# Nanobody variants against Bacteroidota inosine-5'-monophosphate dehydrogenase

The target was inosine-5'-monophosphate dehydrogenase from Bacteroidota, possibly a single domain of it.

Target sequence: MRIQVKDFMSSPVTTATEESSVQEIRTLMKENGIHAIPIISYSEDSAQVEMIIRGIVTATDINKEVHDNTTVKDIMTYTSVHVVHIDSSAQSAAKMMLRHKVHHIIAMHEGKIKGMISSLDFVKLVAEYSLE

Starting nanobody: QVQLQESGGGLVQPGGSLRLSCAASGFTIRHYIMSWVRQAPGEGREWVSSIIVAFDLKYYADSVKGRFTIARDNVKNTLYLLMDSLKSDDTAVYYCARQLSFQDPDSWGQGTQVTVSS

In silico complex, binder last:
Amino acid sequence: MRIQVKDFMSSPVTTATEESSVQEIRTLMKENGIHAIPIISYSEDSAQVEMIIRGIVTATDINKEVHDNTTVKDIMTYTSVHVVHIDSSAQSAAKMMLRHKVHHIIAMHEGKIKGMISSLDFVKLVAEYSLE
Amino acid sequence: QVQLQESGGGLVQPGGSLRLSCAASGFTIRHYIMSWVRQAPGEGREWVSSIIVAFDLKYYADSVKGRFTIARDNVKNTLYLLMDSLKSDDTAVYYCARQLSFQDPDSWGQGTQVTVSS
Repeated sequence: MRIQVKDFMSSPVTTATEESSVQEIRTLMKENGIHAIPIISYSEDSAQVEMIIRGIVTATDINKEVHDNTTVKDIMTYTSVHVVHIDSSAQSAAKMMLRHKVHHIIAMHEGKIKGMISSLDFVKLVAEYSLE
Repeated sequence: QVQLQESGGGLVQPGGSLRLSCAASGFTIRHYIMSWVRQAPGEGREWVSSIIVAFDLKYYADSVKGRFTIARDNVKNTLYLLMDSLKSDDTAVYYCARQLSFQDPDSWGQGTQVTVSS
């Protein structure tokens, strides 16, 4: 059986905006037990509101004595975003994380953020599923 | 059935321009990673550019940055590659691809030939 991103991704995804404070981000991370938050905005393009990914903020980004009142926009500038489709294989997602040296990737379905994959999600996968 | 059909290739002089099109059917390009990949004679396939339409994310190989532009028309469900300042090194068959990740193409078009020659 081929394991896909949708089979083990974390969902739903907590998001925030560029205008969010670091205090708000620390609170979201603590309350949800997470270490990465996609930063989004919305545009109105013709007949549809579109979600735009602006960046990602990790616990590492805010773990350096960053002041609580700092805005996410000021710290997310150096965060790179990596995305896979939910039908992608677990192997491909793992290779992407290794190649790009990232610990989190965003999972997409129908043009929307549907999940996140972290290193912990792979640990859970190994703990809960046969890899034969 | 997922289908990708490239067009717009041809013979062009160095320094010239071309616009490639990739008409997609059987799926919505806005829901996937879409890419241009090229293959010169006797060579492996080389990634050129990718777009994640839904998130407004565009990526280019270093060899084409500043010269090529990836674009799309969501209404026509069509991907484009606008190529400017063409060089002989750009001579290749250009393929449109649908991808689940940057390393996982799952559908390819038939390709369109681009030849840059004096």

Every structure and every effect on binding here came from a computational prediction, and none was measured.

## CDR1 and CDR3 at target V84 and H85

The first mutant made two swaps in the starting nanobody, Y32Q and S101Y. Binder Y32 in CDR1 had rested against target H85, while binder S101 in CDR3 had touched target V84 and hydrogen bonded to target S92. Introducing the pair decreased the predicted affinity. The model could not place this mutant reliably. Losing a ring against the histidine or crowding the serine's site could each have been responsible. The starting design remained the reference, meaning the best design so far and the parent of the next mutant.

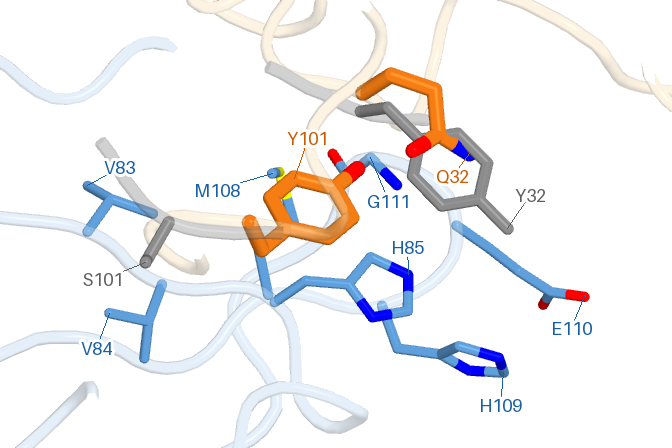
S101Y and Y32Q are laid onto the earlier pose near target V84, H85 and M108, with old side chains gray, new ones orange and target residues blue. Throughout, dashed lines are the polar contacts of just the one model drawn; the text follows the consensus of the predictions, so the two can differ.

## CDR2 and CDR3 along the target's strands and helix

Binder I52 in CDR2 sat against V83 and M108, hydrophobic residues on the target's strands, and I52V shortened it by one carbon. With I52V in place, predicted binding rose, and this mutant became the reference. Valine kept the same partners, although binder S101 lost its hydrogen bond to target S92. The smaller side chain may have let the loop settle more comfortably, but the contacts alone did not explain the gain.

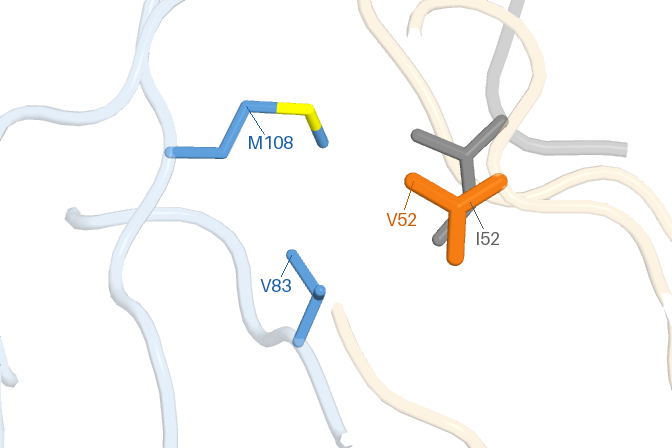
I52V is shown beside target V83 and M108.

Next came L57M with L100E. Binder L57 had leaned on target Y78 and V81. Binder L100 had lain against target H85 and D87, its backbone hydrogen bonded to that of H85. The model said these swaps greatly weakened the interface, and both were dropped. No dependable bound structure emerged. A glutamate near the acidic target D87 could have been repelled, though its effect could not be separated from the methionine's.

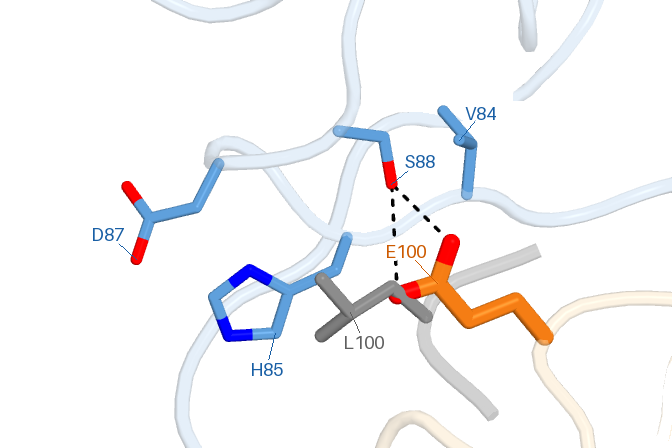
L100E is shown with target V84, H85, D87 and S88.

Another mutant combined K58R and D104L. Binder K58 had a backbone hydrogen bond with target Y78, and binder D104 only grazed target S92. Swapped into the reference, the pair severely impaired computed binding and was not kept. The binder's placement became uncertain. Since arginine preserved the positive charge, a greasy leucine beside a serine seemed the likelier culprit, but neither swap was tested alone.

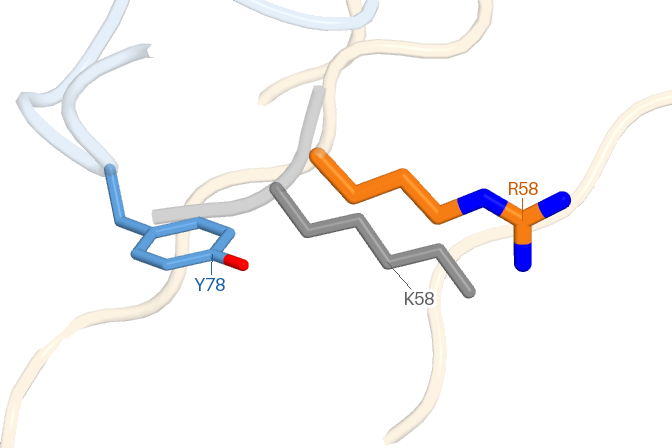
K58R is shown next to target Y78.

D104N changed that same aspartate by itself, removing the charge near target S92 while keeping roughly the same shape. Introducing it lowered the predicted affinity, so the aspartate stayed. The asparagine made no consistent contact with the target. A carboxylate probably accepted hydrogen bonds from the nearby target serines better than an amide could.

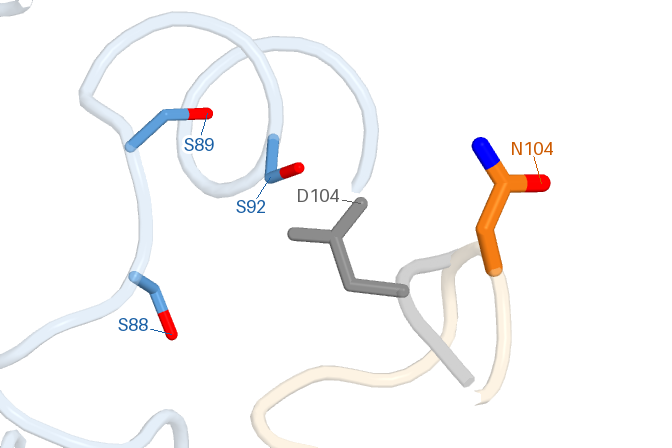
D104N is shown with target S88, S89 and S92.

D104Y put an aromatic ring where the aspartate had brushed target S92. With tyrosine there, modelled binding fell sharply, and the reference stood. The model found no convincing way to seat this mutant. Taken together, the swaps at binder position 104 suggested a site suited to a small, negatively charged group, even though its contact had looked marginal.

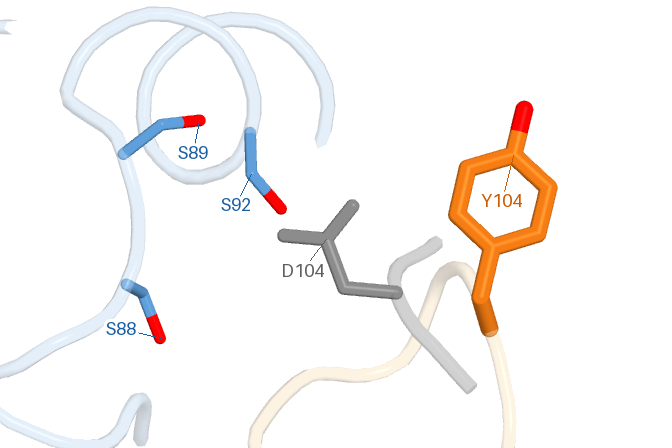
D104Y is shown near target S88, S89 and S92.

## CDR2 and CDR1 around target Y78, G111 and H85

L57Y replaced the binder leucine that lay against target Y78 and V81. According to the model, it weakened the interface considerably, and leucine was retained. The resulting complex was too uncertain to read contacts from. A longer, rigid ring with a polar tip may have fitted poorly on a surface that accommodated a branched aliphatic side chain.

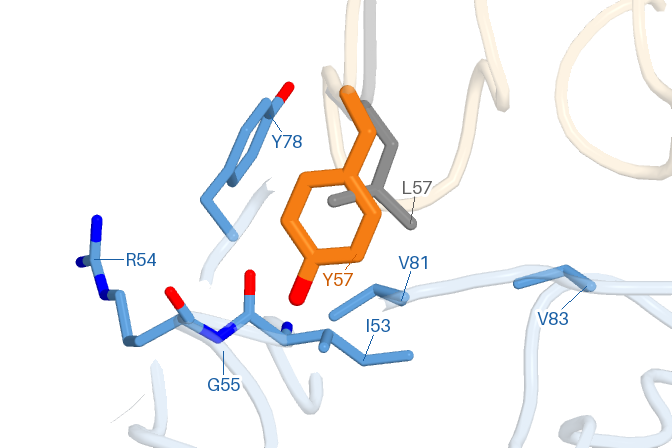
L57Y is laid onto the earlier pose among target I53, Y78, V81 and V83.

Binder A54 nestled against G111 in a target loop, and the next swap was A54N. Placed in the reference, it badly impaired predicted binding and was discarded. There was no trustworthy structure to inspect. Glycine lets a partner come very close to the backbone, so there was probably room for a methyl group but little for an amide that also needed hydrogen bond partners.

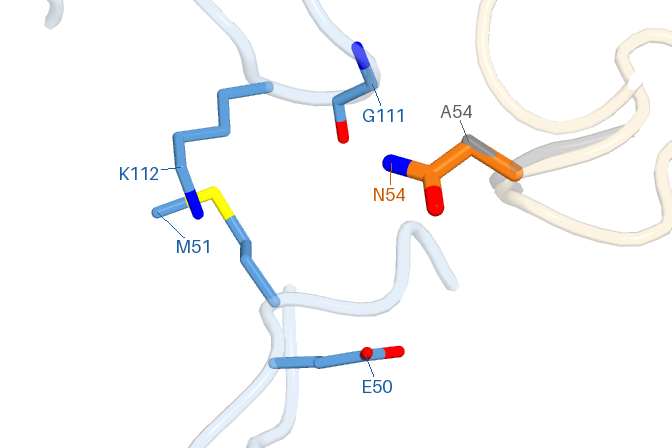
A54N is overlaid on the earlier pose near target E50, M51, G111 and K112.

Y32W and L57R were tried together, altering the binder's contact with target H85 and its contact with target Y78 and V81. Introducing them greatly decreased the expected affinity, so neither was carried forward. The model did not settle on a binding arrangement. Tryptophan may have been too bulky, and arginine brought a charge to a largely hydrophobic patch, but the blame could not be divided.

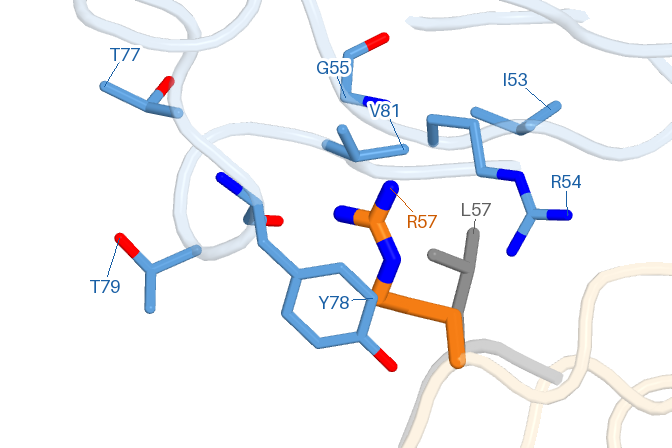
L57R is laid onto the earlier pose near target I53, R54, Y78 and V81.

Y32R then changed only the binder tyrosine that rested on target H85. With arginine in place, computed binding fell steeply, and the tyrosine stayed. No reliable contacts could be assigned. Tyrosine's flat ring plausibly suited the histidine in a way that a flexible, charged side chain did not.

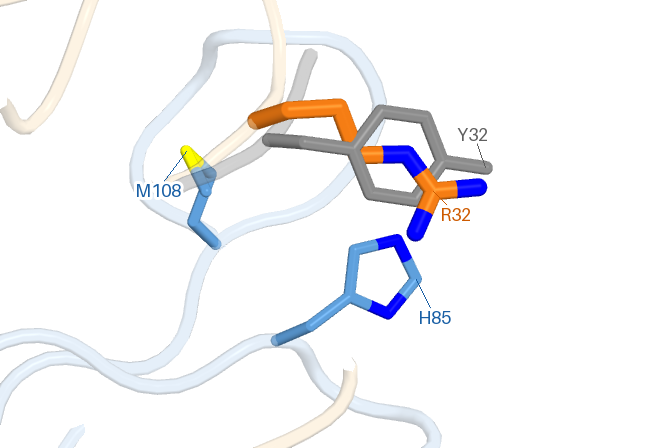
Y32R is overlaid on the earlier pose beside target H85 and M108.

## CDR3 facing target S92, M96 and R99

In the reference, binder S101 made only glancing contact with target V84, S88 and S92, and S101A removed its hydroxyl. The model said this strengthened the interface, so the reference now carried I52V and S101A. Alanine lightly touched the same residues and also target M96, while binder K58 lost its backbone hydrogen bond with target Y78. The serine had already lost its bond to target S92, so the swap may have spared the cost of burying an unpaired polar group.

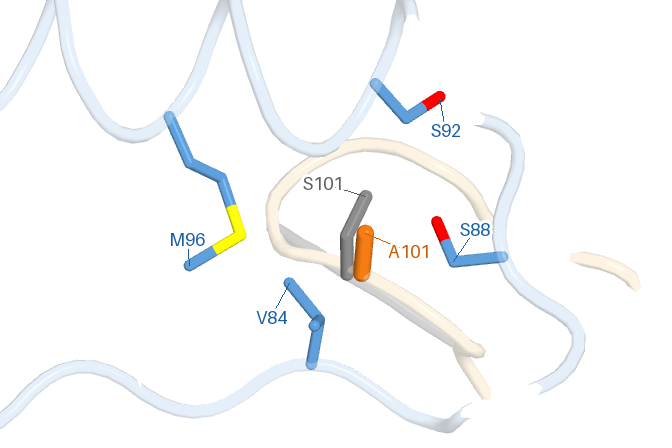
S101A is shown with target V84, S88, S92 and M96.

Q103D altered a binder glutamine that lay against R99 on a target helix and hydrogen bonded to it. Swapped into the reference, it boosted predicted binding and was carried forward. The aspartate formed a salt bridge with target R99. Replacing a neutral hydrogen bond with a pairing of opposite charges was the likely source of the gain.

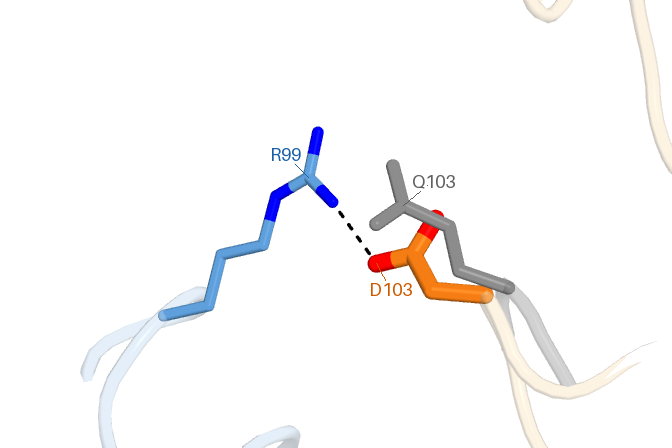
Q103D is shown beside target R99.

The next mutant paired D56M in CDR2 with F102M in CDR3. Binder D56 had scarcely reached target Y78, and binder F102 had pressed against target H82 and M96. Introducing the two methionines increased the predicted affinity, and both joined the reference. Binder M56 now lay against the target's own I52, while binder M102 kept target M96 and gave up H82. The salt bridge to target E50 also passed from binder R30 to binder R72 in the framework. New hydrophobic contact, a more pliable side chain against the helix or a small shift of the whole binder could each have helped, so neither swap could take the credit alone.

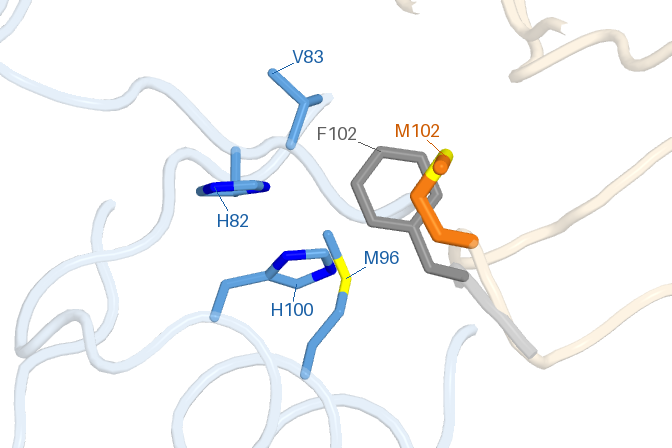
F102M is shown with target H82, V83, M96 and H100.

## The patch at target V83 and M108, and its surroundings

F55V replaced a binder phenylalanine that spread across target M51, I53, V83, M108, G111, K112 and I113, with its backbone hydrogen bonded to that of target I53. With valine there, predicted binding dropped a long way, and phenylalanine was kept. The model could no longer position the binder with any certainty. Valine was still hydrophobic, but probably far too short to fill the space the ring had occupied.

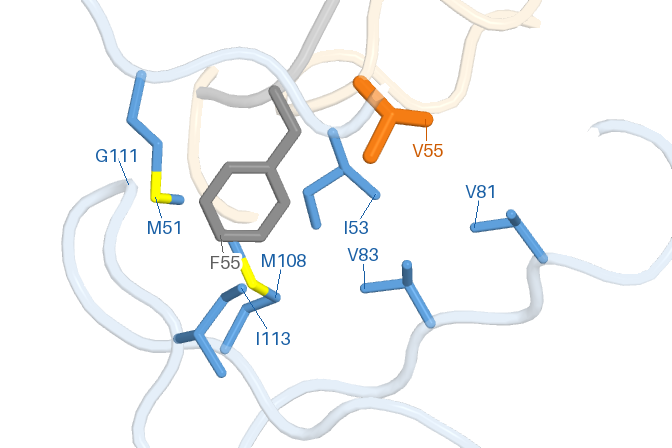
F55V is shown among target M51, I53, V83, M108 and I113.

Y32V was combined with D103N, changing the binder ring on target H85 and the binder aspartate paired with target R99. The model said the combination weakened the interface severely, and the reference was unchanged. No credible complex was available to show why. Asparagine could not form the salt bridge and valine offered no aromatic face, so either loss or both could have mattered.

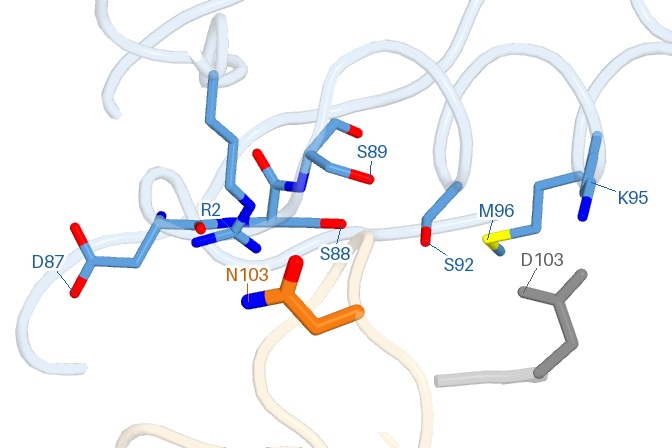
D103N is laid onto the earlier pose near target S88, S92, K95 and M96.

V52I restored the starting isoleucine where binder V52 touched target V83 and M108. Swapped into the reference, it impaired modelled binding, so valine stayed. Isoleucine met the same partners, and binder L100 even regained contact with target D87, so the contacts did not account for the loss. Valine had now been preferred in two different backgrounds, which suggested a subtle limit on space.

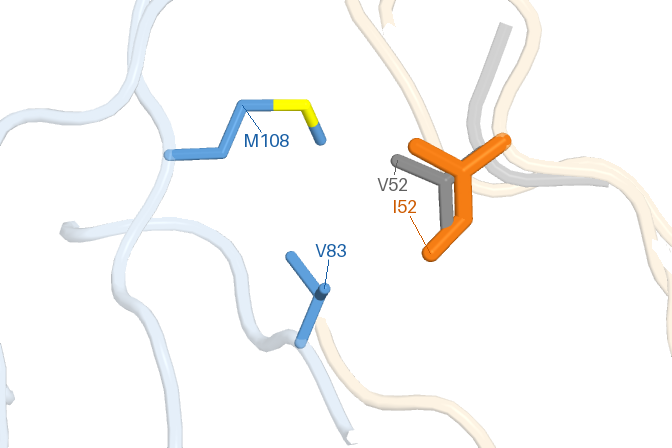
V52I is shown against target V83 and M108.

## The whole interface

The best design carried I52V, D56M, S101A, F102M and Q103D. Its predicted binding was far better than that of the starting nanobody, and its interface was modelled with confidence.

Best design: QVQLQESGGGLVQPGGSLRLSCAASGFTIRHYIMSWVRQAPGEGREWVSSIVVAFMLKYYADSVKGRFTIARDNVKNTLYLLMDSLKSDDTAVYYCARQLAMDDPDSWGQGTQVTVSS

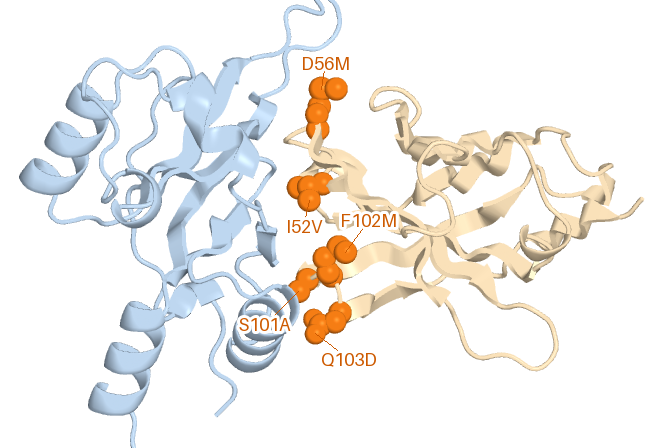
The whole complex is shown with the target pale blue, the binder pale orange and the side chains that differ from the start as orange spheres.

The predictions favored a hydrophobic CDR2 closely sized to the target's strands. That meant a large ring at binder F55, valine rather than isoleucine at binder 52, a tiny A54 against target G111, and leucine at binder 57 against target I53 and V81. Methionines at binder 56 and 102, meeting target I52 and M96, were favored as a pair.

At target H85, the preferred designs kept the ring of binder Y32 and the backbone hydrogen bond of binder L100, although that leucine was never changed alone. Toward the helix, the predictions favored a small nonpolar residue at binder 101 and aspartates at binder 103 and 104, facing target R99 and S92 respectively.

The clearest things to avoid in the binder, by these predictions, were shrinking F55, putting a larger polar group at 54, placing tyrosine at 57 or 104, trading Y32 for arginine, and removing the negative charge from either of those CDR3 aspartates.